# Nanobody variants against Toxin

Target, a protein listed as Toxin (possibly one domain of it): MKFKHIEQLDKFKKDLKKLLKRFPSLEEDLESLVKAQLIAYHKFNVDNHGILPLENLRIPSPKIFKVKKFACKSLKGKGVQSGIRVIYGYFSEEDRIEFIQIYYKGDQEMEDLQRIKNSYPLCESQIQLKN

Starting nanobody, numbered sequentially along the chain: QVQLQESGGGLVQAGGSLRLSCAASGTIFSLYNTGWYRQAPGKQREWVAGILTDGDTVYADFVKGRFTISRDNAKNTVFLQMNSLKPEDTAVYYCNRIIPGRRGAQSPWGKGTQVTVSS

Backbone model:
Amino acid sequence: MKFKHIEQLDKFKKDLKKLLKRFPSLEEDLESLVKAQLIAYHKFNVDNHGILPLENLRIPSPKIFKVKKFACKSLKGKGVQSGIRVIYGYFSEEDRIEFIQIYYKGDQEMEDLQRIKNSYPLCESQIQLKN
Amino acid sequence: QVQLQESGGGLVQAGGSLRLSCAASGTIFSLYNTGWYRQAPGKQREWVAGILTDGDTVYADFVKGRFTISRDNAKNTVFLQMNSLKPEDTAVYYCNRIIPGRRGAQSPWGKGTQVTVSS
Repeated sequence: MKFKHIEQLDKFKKDLKKLLKRFPSLEEDLESLVKAQLIAYHKFNVDNHGILPLENLRIPSPKIFKVKKFACKSLKGKGVQSGIRVIYGYFSEEDRIEFIQIYYKGDQEMEDLQRIKNSYPLCESQIQLKN
Repeated sequence: QVQLQESGGGLVQAGGSLRLSCAASGTIFSLYNTGWYRQAPGKQREWVAGILTDGDTVYADFVKGRFTISRDNAKNTVFLQMNSLKPEDTAVYYCNRIIPGRRGAQSPWGKGTQVTVSS
């Protein structure tokens, strides 16, 4: 397995279920994202500007990323400009991907920052180190 | 010091085959992820294929089963077998190993090897 752990958070699963009614290829497209684009970015230092780190979230772990260039077979002729957006966290020490959100830009302008922050609250030990 | 040298490029007709080699000094390839990349004139360098430390392989979508990356640990060499070549495969091909840890850590790029596919 190219990543040791791949997980979908509960709210991501709900997002995906809704979008599958409109874009039935999305499960296959997500597998392609992981097997190619995420591996290329995280394992082979590829920077095609299609995966963007989300900075200034005050989340020590994981690192949070936004996929902007996502190929969706159900949106023919669009290539990687499909308008599908995927938000995920990457835990580099565990080699773990956690999918947080998927949305279509036609439905929603940007990611839900509060959902992202609520997925990874600070723990008690991290709070104590600040003092 | 790590030095990478690509070889095996050339001029080939569409549908033909080439085998690229990546030789390294100052490193042991099996300890690192190793990738093949290519750059056509006026375009950004793009990833083609990779081999992980455990020997697992991964390919860019445009490869579509035409290329095979492999590693010979005894020769400390990584290869790219390219079959069913198309004119759009014309590019300078580079290899690089990825240093574990922080994103962006890698060996210096070699000179690459030119692949030219005529129609």

All structures and effects on binding described here were computed by a prediction model, and none was measured.

## I98N/R102Q

In the binder's CDR3, Ile98 lay against target Phe44 and Asn45, while Arg102 had no lasting contact. The variant was predicted to bind more tightly and became the parent sequence. Asn98 stayed against Phe44 and hydrogen-bonded to Asn45, although binder Arg103 lost its own bond to that residue. An amide probably suited the polar Asn45 better than a hydrocarbon did, but R102Q may also have contributed.

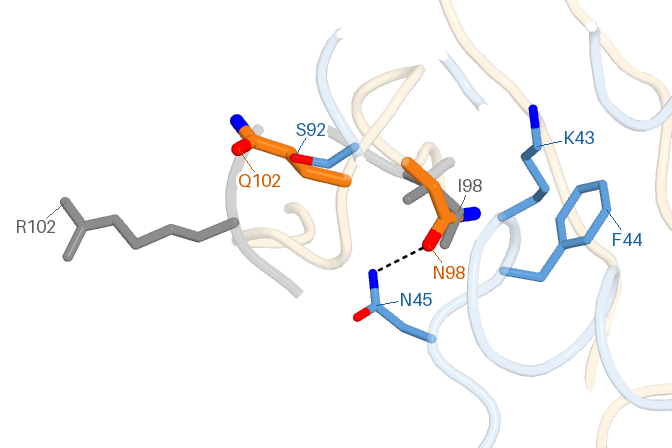
I98N/R102Q near target Phe44 and Asn45, with old side chains in gray, new ones in orange and target residues in blue. These views use one predicted model apiece and draw its polar contacts as dashes; the text counts only contacts that most of the models share.

## T34V/G35L

Thr34 and Gly35, in the binder's CDR1, only grazed target Phe44. Computed binding went down sharply with these mutations, and the parent sequence was kept. The variant could not be placed reliably on the target, so there were no contacts to show whether the lost hydroxyl, the added bulk or their combination was responsible.

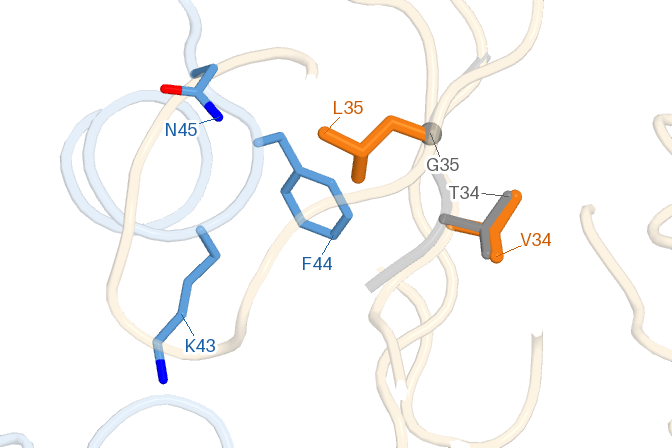
T34V/G35L overlaid on the parent's pose, beside target Lys43, Phe44 and Asn45.

## G35L/S107D

Binder Gly35, at the edge of target Phe44, again became leucine, this time with an aspartate replacing CDR3 Ser107, which had no regular partner. The variant was predicted to bind much more weakly and was dropped. No dependable binding geometry emerged. Leucine may have been hard to accommodate in these surroundings, though the added negative charge could also have mattered.

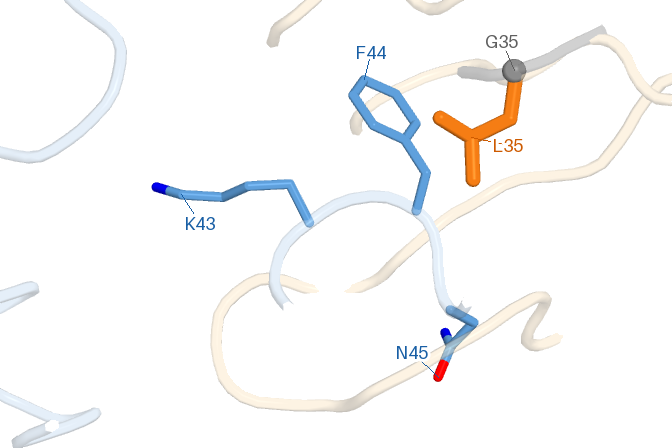
G35L superimposed on the parent's pose, near target Lys43, Phe44 and Asn45.

## N98D/R103N

Binder Asn98 touched target Phe44 and hydrogen-bonded to Asn45. Binder Arg103 bonded to the backbone of target Tyr41 and Val46 and lay along Tyr41, His42 and Asn45. Replacing both was predicted to destabilize the complex greatly, and the variant was discarded. Its placement was uncertain. A loss of hydrogen-bond donors is a plausible cause, since aspartate's charged side chain offers none and asparagine lacks arginine's reach.

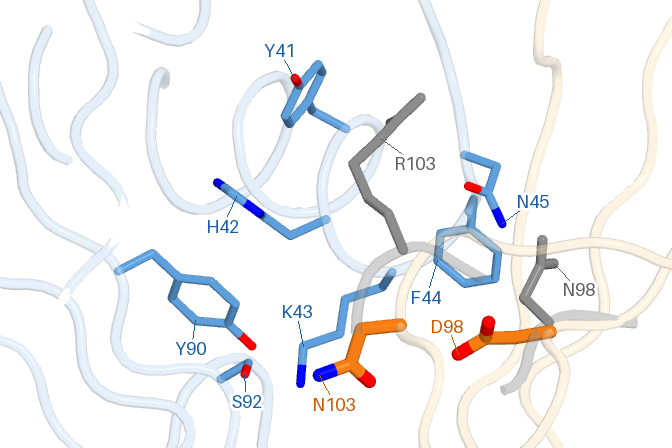
N98D/R103N overlaid on the parent's pose, with target Tyr41, His42, Phe44 and Asn45.

## L52F/D56S/G101L

In the binder's CDR2, Leu52 rested on target Lys2, Lys43 and Phe44, and Asp56 formed a salt bridge with Lys2. CDR3 Gly101 brushed target Tyr90 and Ser92. The variant scored below the parent sequence in predicted binding and was set aside. Phe52 kept leucine's partners and Leu101 stayed peripheral, but Ser56 reduced the salt bridge to a hydrogen bond. Binder Arg103 and Gly104 also lost their respective bonds to target Tyr41 and Asn45, which may explain part of the decline.

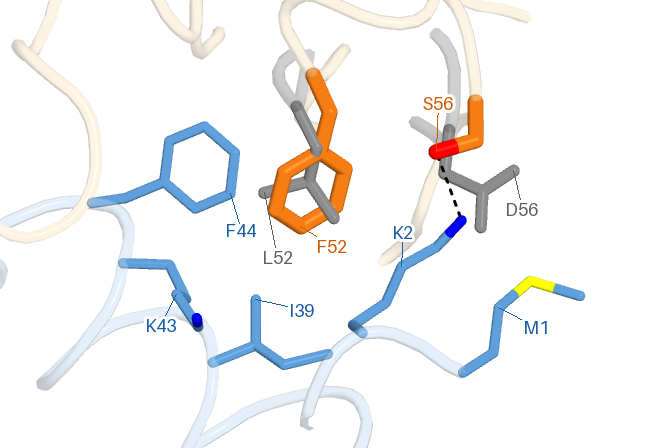
L52F and D56S beside target Lys2, Lys43 and Phe44.

## F29L/G35L/L52N

On the binder, Phe29 had no persistent contact, Gly35 skimmed target Phe44, and Leu52 leaned on target Lys2, Lys43 and Phe44. Computed binding went up, and this variant became the parent sequence.

The nanobody shifted on the target. Leu35 now met target Val46, Asn52 lay against Phe44, and Leu29 remained unengaged. Binder Asn33 gained a hydrogen bond to the Phe44 backbone as binder Tyr37 lost one, and binder Asp56 traded its salt bridge for contact with target Met1. Since G35L had featured in two large predicted losses, its effect seemed to depend on context. The smaller residue at 52 perhaps allowed a position with room for leucine.

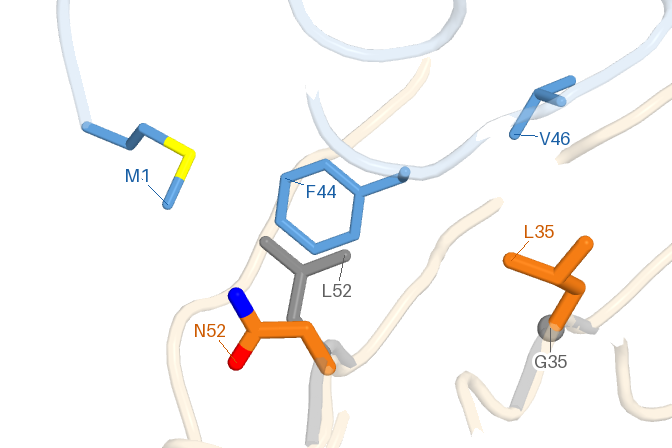
G35L and L52N with target Met1, Phe44 and Val46, the old binder overlaid on the new pose.

## T57L/V58M/R103I

Binder Thr57 lightly touched target Phe44, and its neighbor Val58 sat on target Ile39, Ala40 and Phe44. Binder Arg103 bonded to the target's Tyr41 backbone and stretched across Tyr41, Asn45, Val46 and Asp47. The mutations were predicted to diminish binding severely and were not kept. Leu57 and Met58 retained the old contacts, whereas Ile103 reached only Tyr41 and Asn45 and made no hydrogen bond. That probably hurt, as may the separation of binder Trp47 from target Ala40.

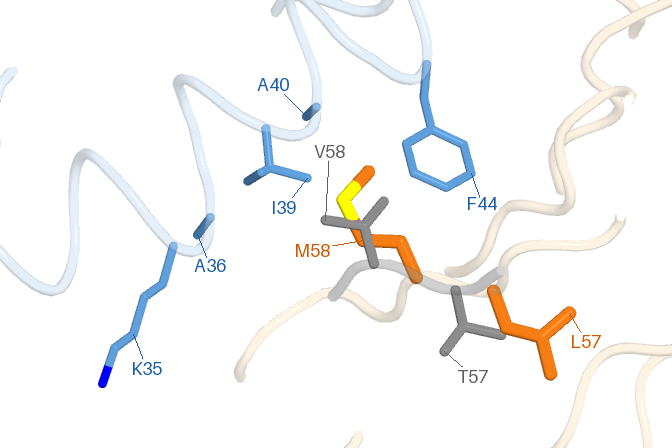
T57L and V58M near target Ile39, Ala40 and Phe44.

## L35G/Q102R/A105R

Binder Leu35 pressed against target Val46. In CDR3, Gln102 just reached target Asn45, and Ala105 had no stable contact. Predicted binding fell far below that of the parent sequence, which stayed in place. No trustworthy arrangement was found. Glycine presumably removed hydrophobic packing on which the shifted nanobody relied, although the two added arginines could share the blame.

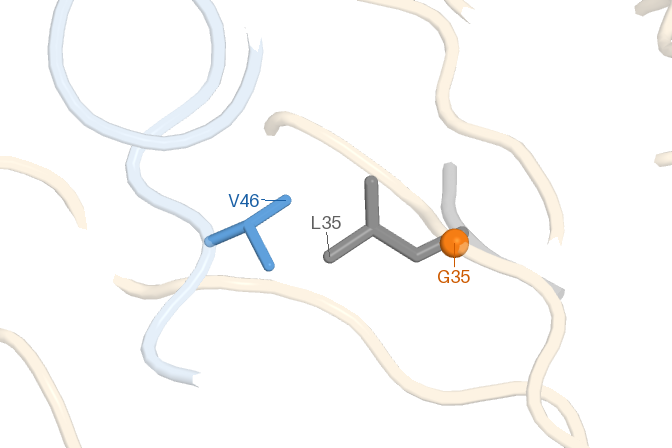
L35G next to target Val46.

## T57S/R103G

This variant trimmed binder Thr57, on the fringe of target Phe44, and removed the side chain of binder Arg103, which spanned target Tyr41, Asn45, Val46 and Asp47. It was predicted to bind far more weakly and was dropped. Ser57 behaved like threonine, but Gly103 kept only a faint contact with Asn45, and binder Gly104 lost its backbone-to-backbone hydrogen bond with that residue. Losing arginine was the likelier cause, and a new bond from the binder's Ile99 backbone to Asn45 apparently could not compensate.

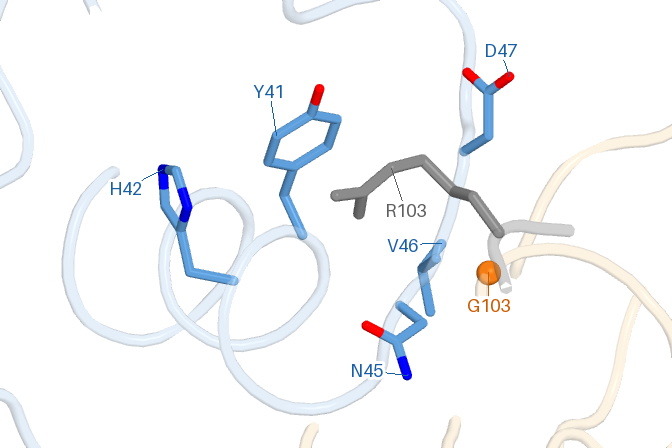
R103G with target Tyr41, Asn45, Val46 and Asp47.

## I51Y/N98S/G104S

Binder Ile51 grazed target Phe44, binder Asn98 bonded to the backbone of Phe44 and Asn45, and binder Gly104 paired its backbone with that of Asn45. Computed binding dropped steeply, leaving the parent sequence unchanged. Tyr51 remained marginal, Ser98 bonded only to Phe44, and Ser104 made no lasting contact. The loosened hold on Asn45 was a likely cause: serine is shorter than asparagine and permits fewer backbone shapes than glycine.

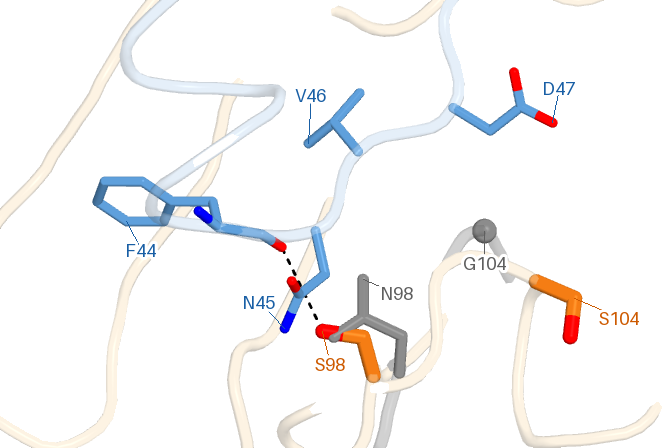
N98S and G104S beside target Phe44, Asn45, Val46 and Asp47.

## N33G/Y59W/R103T

The binder's Asn33 and Arg103 hydrogen-bonded to the target backbone at Phe44 and Tyr41, respectively, while its Tyr59 scarcely met target Ala36. Together the mutations were predicted to destabilize the complex greatly, and none was retained. Without a reliable placement the reason is uncertain, but glycine has no side chain to bond with, and threonine was probably too short to stand in for arginine.

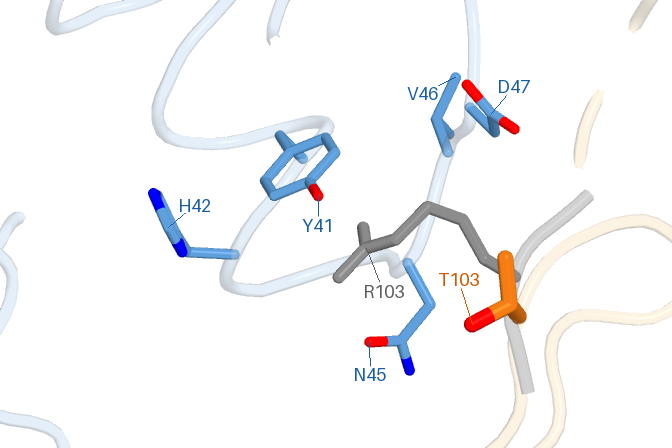
R103T near target Tyr41, Asn45, Val46 and Asp47.

## I99S/R103Y

In CDR3, Ile99 brushed target Asn45, and Arg103 bonded to target Tyr41 while also covering Asn45, Val46 and Asp47. The variant was predicted to bind more weakly and was not adopted. Ser99 remained peripheral. Tyr103 lay against Tyr41 and Asn45 without the hydrogen bond, and the backbone of binder Gly101 picked up a bond to Asn45. The aromatic ring seemed to replace only part of what arginine supplied.

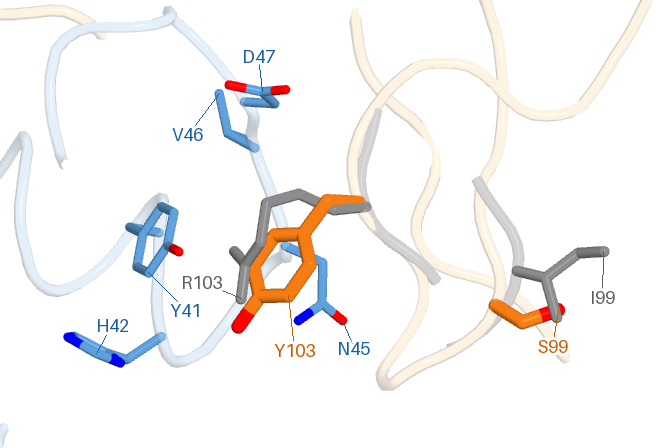
I99S/R103Y with target Tyr41, Asn45, Val46 and Asp47.

## Q102L/R103D/G104R

Three consecutive CDR3 residues changed: Gln102, which skimmed target Asn45; Arg103, which held target Tyr41 and the nearby loop; and Gly104, which bonded to the Asn45 backbone. Computed binding went down, and the parent sequence stood. Leu102 and Asp103 hardly touched Asn45, but Arg104 bonded to Asn45 and the Tyr41 backbone and reached target Asp47. The relocated arginine appeared to take over much of the old role, perhaps limiting the damage, though glycine's backbone pairing was gone.

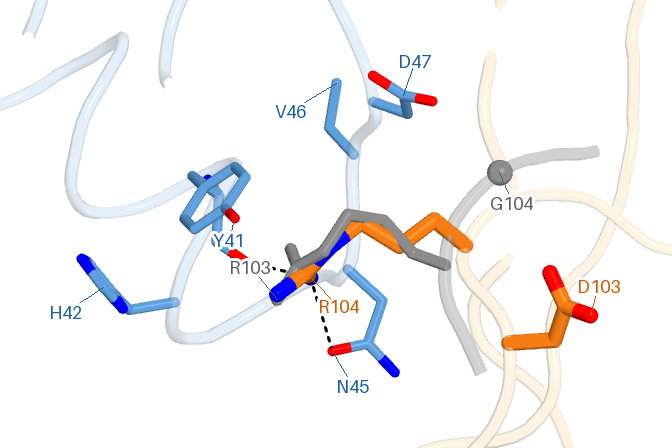
R103D and G104R beside target Tyr41, Asn45 and Asp47.

## L35I/I51F/N98T

Binder Leu35 rested on target Val46, binder Ile51 grazed target Phe44, and binder Asn98 bonded to the backbone of Phe44 and Asn45. The combination was predicted to boost binding and became the parent sequence.

Ile35 contacted both Phe44 and Val46, while Phe51 stayed at the margin. Thr98 kept the bond to Phe44 and nestled against Asn45. Binder Trp47 gained contact with target Ala36, and binder Arg103 let go of Val46. Isoleucine and threonine both branch close to the backbone, which may have given a closer fit around this target loop, but no mutation was tested alone.

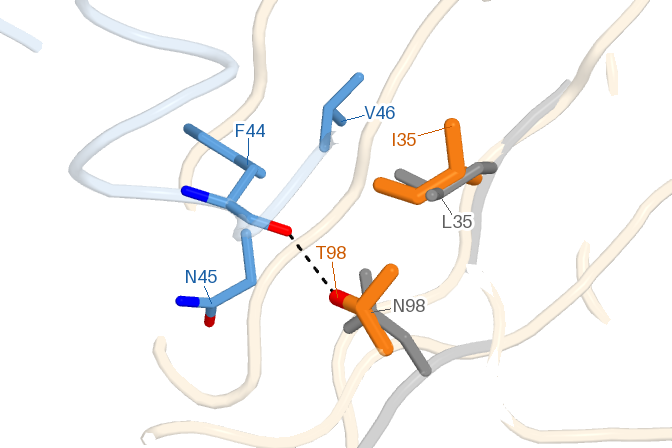
L35I and N98T with target Phe44, Asn45 and Val46.

## N33T/V58G/T98S

Binder Asn33 and Thr98 both bonded to the target's Phe44 backbone, with Thr98 also touching Asn45. Binder Val58 covered target Ile39, Ala40 and Phe44. In predicted binding the variant scored far below the parent sequence, and it was discarded. Thr33 merely rested on Phe44, Ser98 bonded to Asn45 instead, and Gly58 only brushed Phe44. Losing the Phe44 bonds and valine's hydrophobic packing probably outweighed a new bond from binder Asn52 to the target's Lys43 backbone.

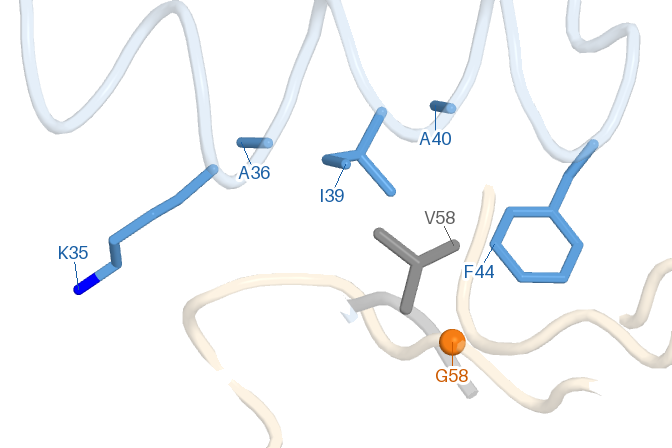
V58G near target Ile39, Ala40 and Phe44.

## T57F/I99Q/G104H

Binder Thr57 made glancing contact with target Met1 and Phe44, as binder Ile99 did with target Asn45. Binder Gly104 paired with the Asn45 backbone. These mutations were predicted to diminish binding and were left behind. Phe57 and Gln99 added no contacts, and His104 had no steady partner. As with serine and arginine earlier, a side chain at 104 may have disfavored the loop shape needed for backbone pairing.

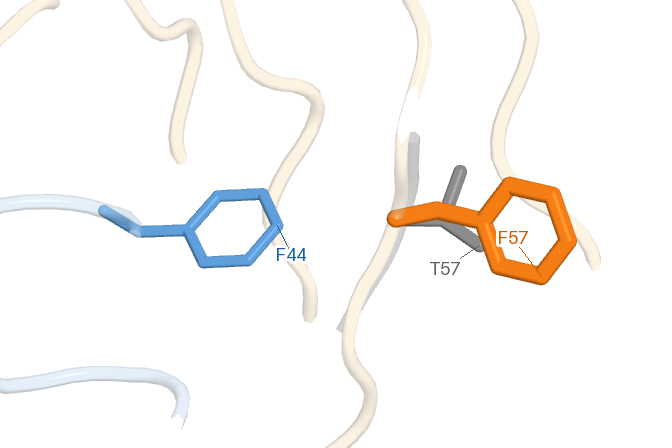
T57F beside target Phe44.

## N52F/V58I/I99E

In CDR2, Asn52 lay on target Phe44 and Val58 on target Ile39, Ala40 and Phe44, while CDR3 Ile99 skimmed target Asn45. Computed binding went down sharply, so the parent sequence was kept. The variant had no reliable placement, and contacts could not explain the result. Two larger side chains may have crowded Phe44, or the new negative charge may have been unfavorable.

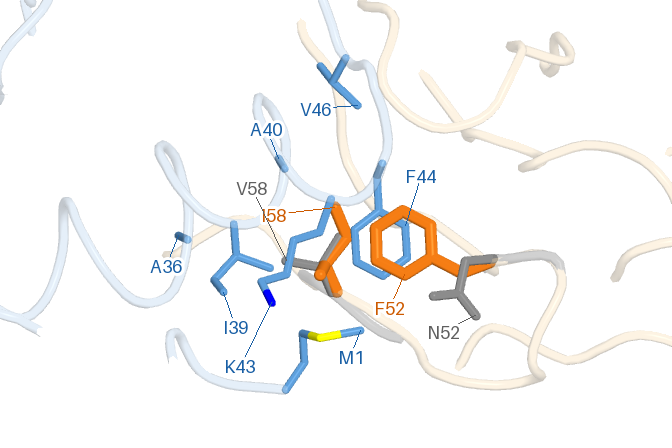
N52F and V58I overlaid on the parent's pose, near target Ile39, Ala40 and Phe44.

## I99V/P100G

Ile99 and Pro100 of CDR3 each touched target Asn45 only lightly. The variant was predicted to bind more weakly and was not carried forward. The Val99 backbone bonded to Asn45, and binder Trp47 gained contacts with target Asp47 and Asn48. However, binder Asn33 lost its bond to target Phe44, and binder Val58 and Thr98 parted from target Ala40 and Asn45, respectively. Exchanging rigid proline for flexible glycine may have let the central contacts slip.

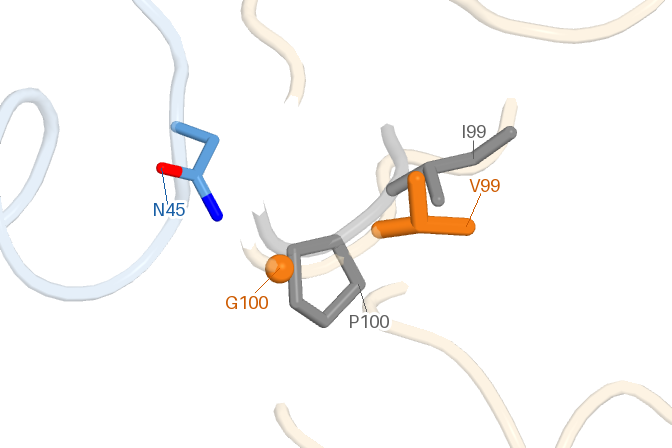
I99V/P100G next to target Asn45.

## F29L/G35I/I51F/L52N/I98T/R102Q

The best design accumulated I98N/R102Q, F29L/G35L/L52N and L35I/I51F/N98T. It was predicted to bind far more tightly than the starting nanobody, and its interface was modelled with confidence.

Final sequence: QVQLQESGGGLVQAGGSLRLSCAASGTILSLYNTIWYRQAPGKQREWVAGFNTDGDTVYADFVKGRFTISRDNAKNTVFLQMNSLKPEDTAVYYCNRTIPGQRGAQSPWGKGTQVTVSS

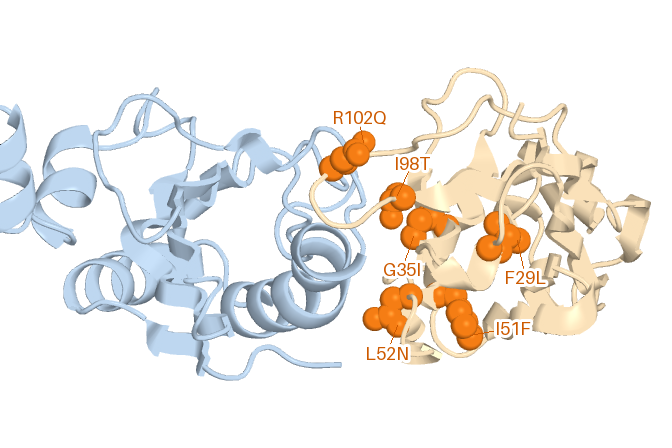
The final complex, with the target in pale blue, the binder in pale orange and side chains that differ from the start as orange spheres.

## What the predictions favored

The favored interface centered on target Phe44 and the adjoining Asn45 and Val46, where a helix gives way to a loop. It paired moderately sized hydrophobic side chains with polar groups aimed at the target backbone. On the binder, Ile35 covered target Phe44 and Val46, Val58 covered target Ile39, Ala40 and Phe44, and framework Trp47 lay across target Ala36, Ala40 and Val46. Binder Asn33 and Thr98 hydrogen-bonded to the Phe44 backbone, with the compact Asn52 alongside.

In CDR3, the predictions favored a long hydrogen-bond donor, Arg103, to reach target Tyr41 and Asp47, followed by Gly104 to pair with the Asn45 backbone. Elsewhere, binder Asp56 touched target Met1, and binder Asp61 bonded to target Ser32.

The predictions argued against replacing binder Asn33, Val58, Arg103 or Gly104, and against phenylalanine at 52, serine or aspartate at 98, and a return to glycine at 35. Because every variant carried several mutations, these preferences are inferences, and position 35 showed how differently one mutation could fare with different companions.